Side-chain replacements in a minibinder for acyl carrier protein

The target is an acyl carrier protein from Alphaproteobacteria.

Target sequence: MASVKEIVLGAIKDINEDLDMEQFANPTDETPLYGDESELDSLSLVMLVGETEARINDEFDKAIVIASEKAMSMRNSPFRSIGALVEFIEGELAEA

Starting binder, 81 residues, and first reference: MSYTESIAEAARAFALFFADEFRESARANSKSAEDFYNMAIGAFSFYISLAEQLGDSESVREYEAKRDEVRREYEEYRRRQ

Here is the predicted structure of the unmutated complex.
């Protein structure tokens, strides 16, 4: 069973195959996803979040929603970095 | 939910979110308004493409109208600059 982080990194790797973005060459928890320090456009961000959601739900047999009103309204956006996204997803899975 | 359906749902959610962020930024005359507009239009266009692929003609029509509305709001914002 893959971890949340492994799934997020897998989705990033797949999306980055065409983008070849330097920020994703050696990703860490601090690697930005959305914001001033990221060049990710809306297409790539949407694909990352949607693909991650599908993989997470399949892996854990759940029906969580990552791009939710809750996520969008958070002061500390789960979309700011890899680590933030992983923490958000882990929290959603625990509540499911 | 399939990969396509999950991606489409994310596209729709981000399109609506970025459109609202654009509106808020435009009202505040923030430099971020242009970036939010571009993100919104990209997400709308992507969602519309996925909705077409899924055969959801009603959503295509609805979200084309929403995208057109955001475009008109952007033109108004630009005229005030």
């Amino acid at each position: 069973m893959a971890s949340v982080k492994e799934i997020v990194l897998g989705a990033i790797k797949d999306i980055n195959e065409d983008l070849d973005m330097e920020q994703f060459a050696n990703p860490t928890d601090e690697t930005p996803l959305y914001g001033d320090e990221s060049e990710l456009d809306s297409l790539s961000l949407v694909m990352l979040v949607g693909e991650t959601e599908a993989r997470i739900n399949d892996e854990f047999d759940k029906a969580i929603v990552i791009a939710s009103e809750k996520a969008m309204s958070m002061r500390n956006s789960p979309f700011r970095s890899i680590g933030a996204l992983v923490e958000f997803i882990e929290g959603e899975l625990a509540e499911a | 939910m399939s990969y396509t359906e999950s991606i489409a749902e994310a596209a729709r959610a981000f399109a609506l979110f970025f459109a609202d962020e654009f509106r808020e930024s435009a009202r505040a005359n923030s430099k971020s308004a242009e970036d939010f507009y571009n993100m919104a239009i990209g997400a709308f266009s992507f969602y519309i493409s996925l909705a077409e692929q899924l055969g959801d003609s009603e959503s295509v029509r609805e979200y084309e109208a929403k995208r057109d509305e955001v475009r008109r709001e952007y033109e108004e914002y630009r005229r005030r600059q």

All structures and binding effects described here come from computation, not measurement.

Changing binder alanine 13 to glutamate renders the candidate far less potent in the prediction. Ala13, on the first helix, rests against target Ala67, whereas the variant cannot be placed reliably on the target. A charge may be hard to accommodate beside this small nonpolar group.

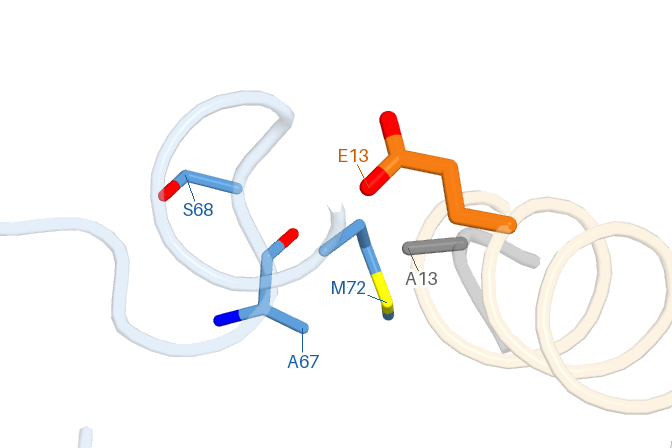
Alanine 13 to glutamate near target Ala67, Ser68 and Met72, with the old side chain gray, the new one orange and target residues blue. Only one of the repeated predictions is pictured each time, with dashes for its possible hydrogen bonds; the text counts only contacts that most of the models share.

The alanine 11 to leucine variant looks, in the model, like a worse binder than the reference. Both side chains meet target Val46. Binder Ile7, however, trades target Gly50 for Val46, and binder Tyr3 leaves target Glu51 and Ala54, suggesting that the added bulk displaces the start of the helix.

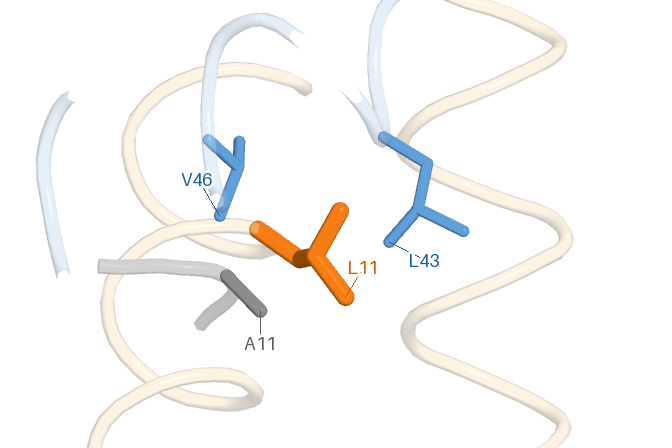
Alanine 11 to leucine, with target Leu43 and Val46.

After binder phenylalanine 14 to methionine, the modelled interface is plausibly much less stable. Phe14 lies among target Leu45, Val46, Val49, Ala67, Met72 and Phe79; with methionine, no dependable binding arrangement emerges. A flexible nonpolar chain apparently cannot fill this hydrophobic site as a broad, rigid ring does.

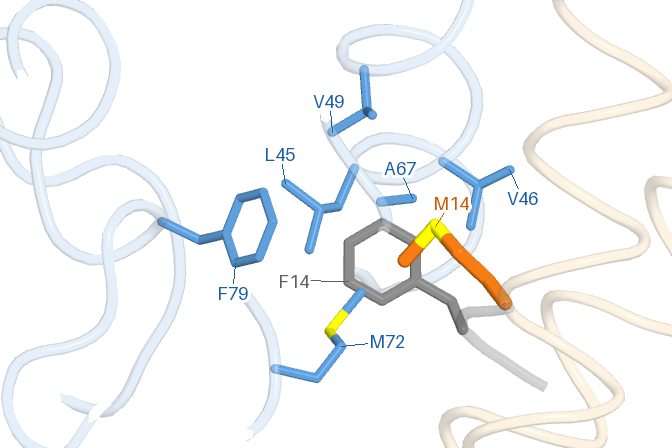
Phenylalanine 14 to methionine, with target Leu45, Val46, Val49, Ala67, Met72 and Phe79.

Glycine 42 to phenylalanine, on the binder's second helix, is expected to weaken the complex greatly. The glycine just grazes target Ser42, and the variant's position is uncertain. Glycine lets a backbone approach closely, and there is probably no room here for a ring.

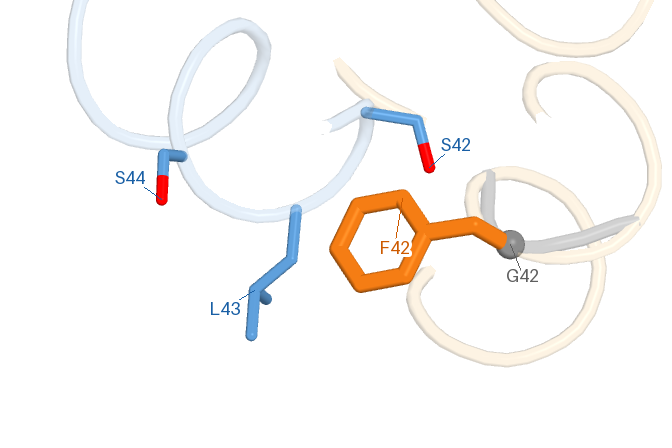
Glycine 42 to phenylalanine, laid onto the earlier pose, with target Ser42, Leu43 and Ser44.

Introducing phenylalanine 14 to asparagine into the binder sharply decreases its predicted affinity. The ring's nonpolar contacts give way to no credible docking. A short polar amide is presumably ill suited to the hydrophobic site. The starting design remains the reference.

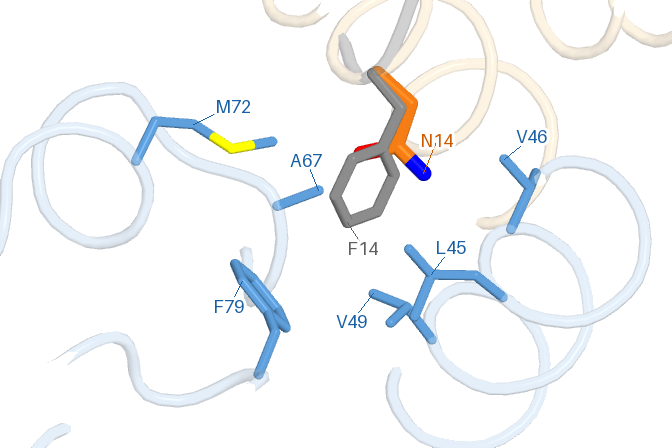
Phenylalanine 14 to asparagine, laid onto the earlier pose, with target Leu45, Val46, Val49 and Phe79.

Together, alanine 10 to serine and phenylalanine 17 to aspartate render the binder neither more nor less potent by prediction. Ala10 brushes target Val46, Val49, Gly50 and Ala67, and Phe17 leans on target Met72, but neither new residue keeps a lasting contact. The binder sits differently, so the tie says little about what the original arrangement tolerates. Neither replacement is kept.

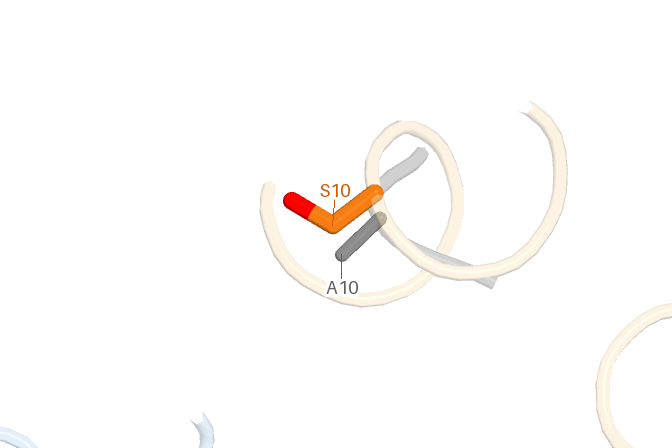
Alanine 10 to serine, with the old binder laid onto the new pose and no target residue near enough to draw.

The serine 6 to glutamine variant looks like a far better binder in the computation, and becomes the reference. Ser6, early in the first helix, skims target Gly50, Glu53 and Ala54; glutamine skims only Glu53. Farther along, binder Phe17 gains contact with target Tyr34. The contacts at position 6 do not explain so large a gain.

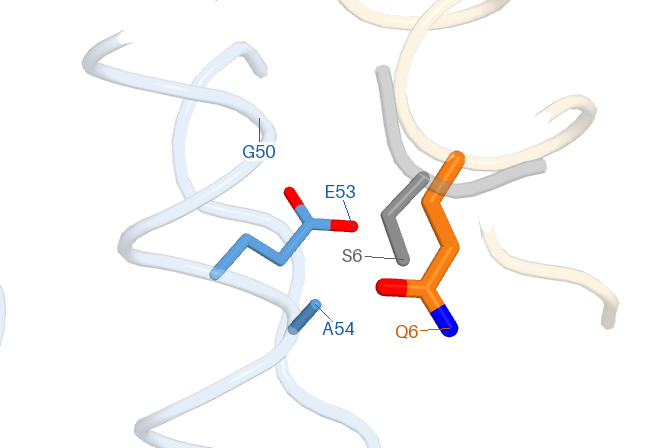
Serine 6 to glutamine, with target Gly50, Glu53 and Ala54.

With binder phenylalanine 17 to tryptophan, the predicted interface is plausibly much less stable, and the reference stands. Phenylalanine spans target Tyr34 and Met72, while tryptophan keeps only Met72. Binder Met39 picks up Tyr34, but binder Phe18 loses target Leu45. The larger ring may disturb the fit of its aromatic neighbor.

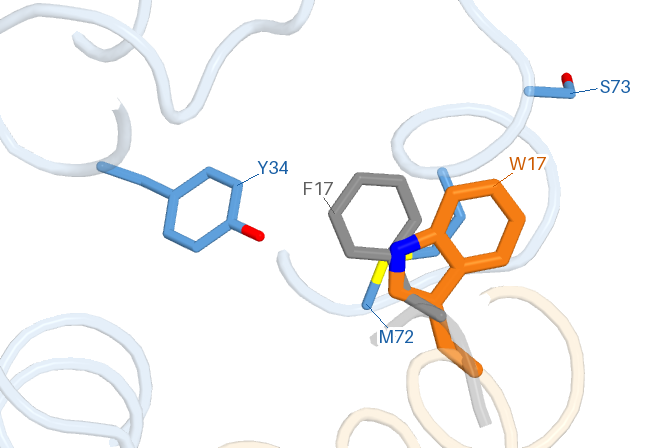
Phenylalanine 17 to tryptophan, with target Tyr34, Met72 and Ser73.

Pairing glutamine 6 to serine with glutamine 53 to glutamate in the binder is expected to weaken the complex markedly, and the pair is dropped. Ser6 turns a slight contact with target Glu53 into a hydrogen bond, while binder position 53, on the second helix, has no persistent target contact in either form. These contacts do not account for the loss, although extra negative charge could be unfavorable against an acidic target.

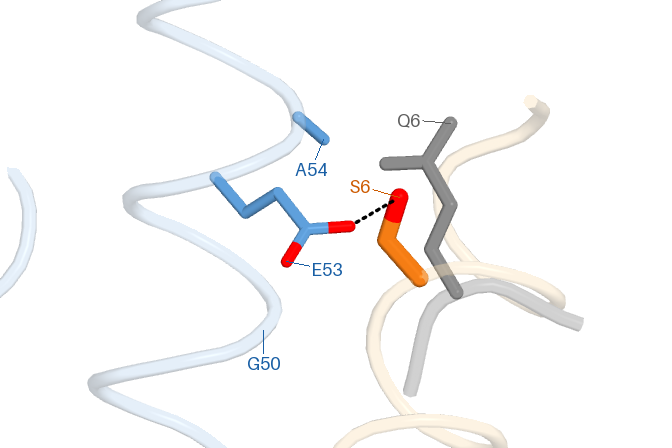
Glutamine 6 to serine, with target Gly50, Glu53 and Ala54.

Introducing alanine 10 to lysine and aspartate 35 to tyrosine increases the binder's computed affinity, making this candidate the reference. Where alanine only grazes target Val46 and Ala67, lysine lies along Val49, Gly50, Glu53 and Ala67 and forms a salt bridge with Glu53. On the second helix, Asp35 sits near the like charge of target Asp36; tyrosine instead meets target Tyr34 and Gly35 and hydrogen-bonds to the Gly35 backbone. Binder Tyr3 loses a hydrogen bond to target Glu51, and binder Ile7 leaves target Gly50. Either replacement could supply the gain.

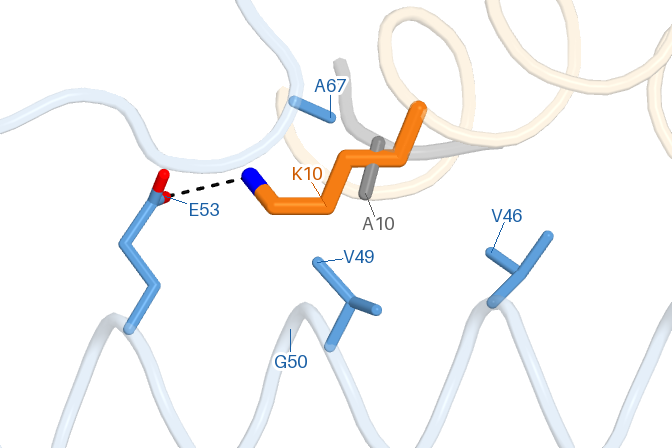
Alanine 10 to lysine, with target Val46, Val49, Gly50, Glu53 and Ala67.

Glutamine 6 to serine, now on its own, renders the binder more potent in the model and is carried forward. Both residues make only glancing contact with target Glu53, which leaves the gain unexplained. Since glutamine is favored earlier, the preference seems to depend on the surrounding sequence. The result also casts suspicion on binder Glu53 in the earlier pair, though the backgrounds differ.

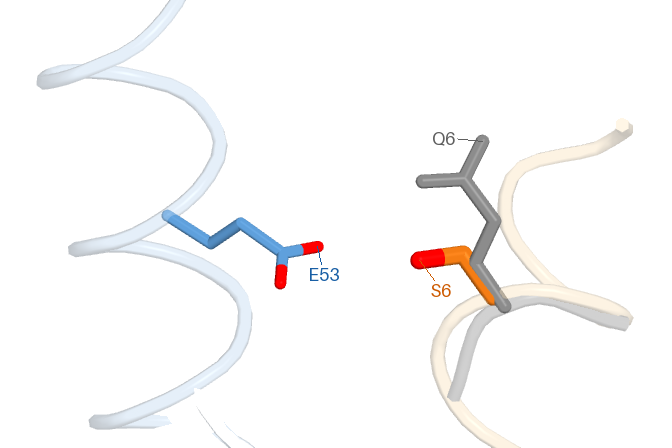
Glutamine 6 to serine, with target Glu53.

The candidate with lysine 10 to isoleucine and alanine 13 to leucine looks like a better binder than the reference by prediction, and succeeds it. Ile10 gives up target Gly50 and the Glu53 salt bridge, keeps Val49 and Ala67, and adds Val46. Leu13 extends alanine's contact with target Met72 to Ser68, while binder Tyr35 loses target Tyr34. Greater nonpolar burial plausibly outweighs the lost charge pair, but the two contributions cannot be separated.

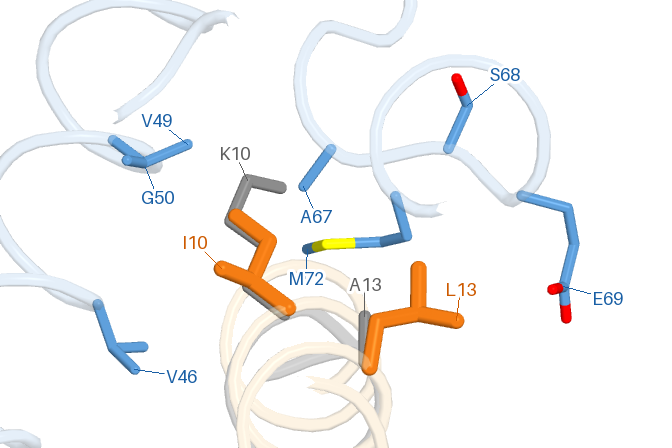
Lysine 10 to isoleucine and alanine 13 to leucine, with target Val46, Val49, Ala67, Ser68 and Met72.

The modelled interface after binder tyrosine 35 to glutamate is plausibly as stable as before, so tyrosine stays. Glutamate still touches target Gly35 but lacks the hydrogen bond to its backbone. That bond apparently contributes little, and a negative charge is tolerable here.

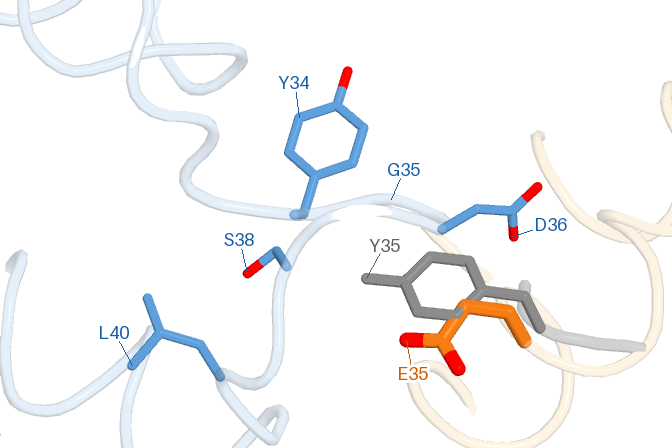
Tyrosine 35 to glutamate, with target Tyr34, Gly35 and Asp36.

Phenylalanine 14 to methionine combined with phenylalanine 17 to tyrosine is expected to weaken the complex severely, and neither is retained. In the reference, Phe14 fills the hydrophobic site and Phe17 spans target Tyr34 and Met72; the variant finds no trustworthy placement. Methionine alone has a similar effect in the starting design, so the tyrosine cannot be judged.

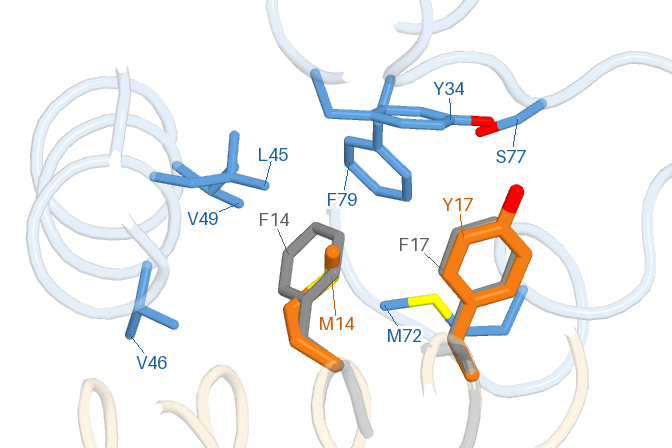
Phenylalanine 14 to methionine and phenylalanine 17 to tyrosine, laid onto the earlier pose, with target Tyr34, Leu45, Val46, Met72 and Phe79.

Introducing tyrosine 3 to methionine and tyrosine 35 to leucine leaves the binder's predicted affinity about unchanged, and the reference holds. Tyr3 only brushes target Met47, Gly50 and Glu51, and methionine makes no regular contact. Leu35 keeps target Gly35 without the hydrogen bond. Both positions appear peripheral.

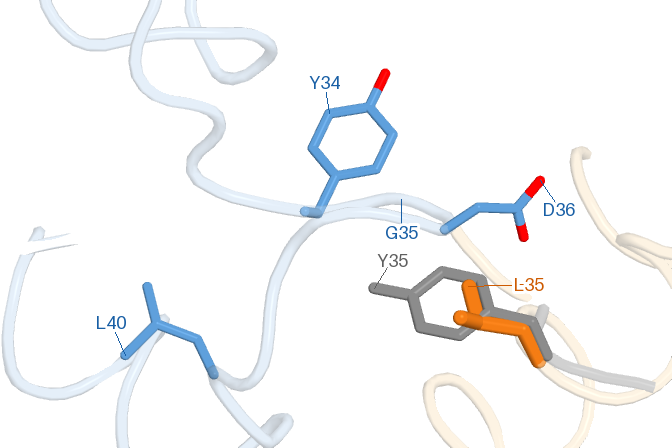
Tyrosine 35 to leucine, with target Tyr34, Gly35, Asp36 and Leu40.

Tyrosine 3 to phenylalanine with phenylalanine 14 to tyrosine renders the binder far less potent in the prediction. Tyr3's light contacts and Phe14's extensive ones give way to an uncertain placement. Because position 3 seems to accept methionine, the likelier cause is the new hydroxyl at 14, crowded among nonpolar groups, though no candidate isolates it.

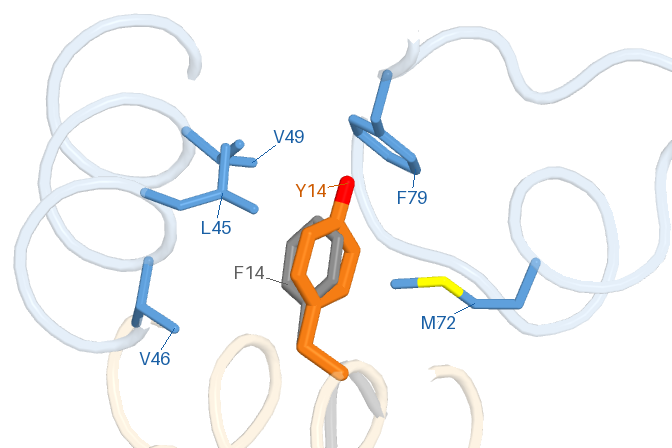
Phenylalanine 14 to tyrosine, laid onto the earlier pose, with target Leu45, Val46, Val49, Met72 and Phe79.

The best design overall is therefore the candidate that introduces Ile10 and Leu13. It also carries Tyr35, with position 6 back at serine. It is predicted to bind far better than the starting design, through a confidently modelled interface.

Final binder: MSYTESIAEIARLFALFFADEFRESARANSKSAEYFYNMAIGAFSFYISLAEQLGDSESVREYEAKRDEVRREYEEYRRRQ

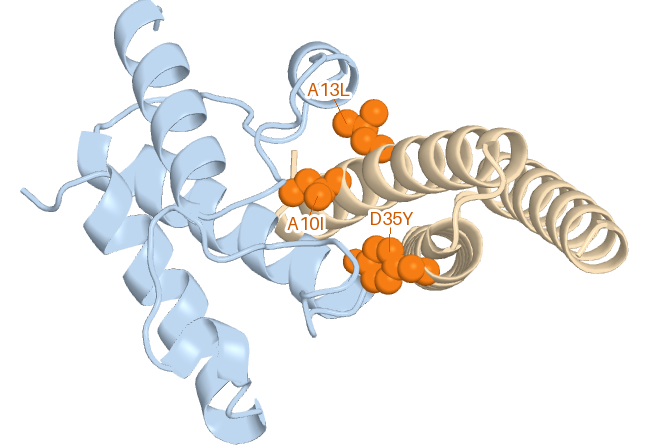
The final complex, with the target pale blue, the binder pale orange and side chains that differ from the start as orange spheres.

Against this target, the predictions favor a hydrophobic first helix centered on binder Phe14, set among target Leu45, Val46, Val49, Met72 and Phe79. Binder Phe17 and Phe18 extend the aromatic surface to target Tyr34, and medium-sized aliphatic residues at 10 and 13, favored as a pair, cover target Val49, Ala67, Ser68 and Met72. Small residues suit binder positions 11 and 42, where the helices approach target Val46 and Ser42.

On the binder's second helix, Met39 and Ala43 make backbone hydrogen bonds with target Ser42, and Phe46 covers target Leu43, Val46 and Met47. At the rim, binder Arg12 pairs with target Glu69 and binder Ser32 with target Asp36. None of these residues is tested by replacement. Binder positions 3 and 35 appear permissive, and the preference at 6 depends on context.

The predictions disfavor flexible or polar substitutes for Phe14, tryptophan at 17, bulk at 11 or 42, glutamate at 13 and, less certainly, glutamate at binder position 53. On the whole, they reward close nonpolar fit more consistently than any single hydrogen bond or salt bridge.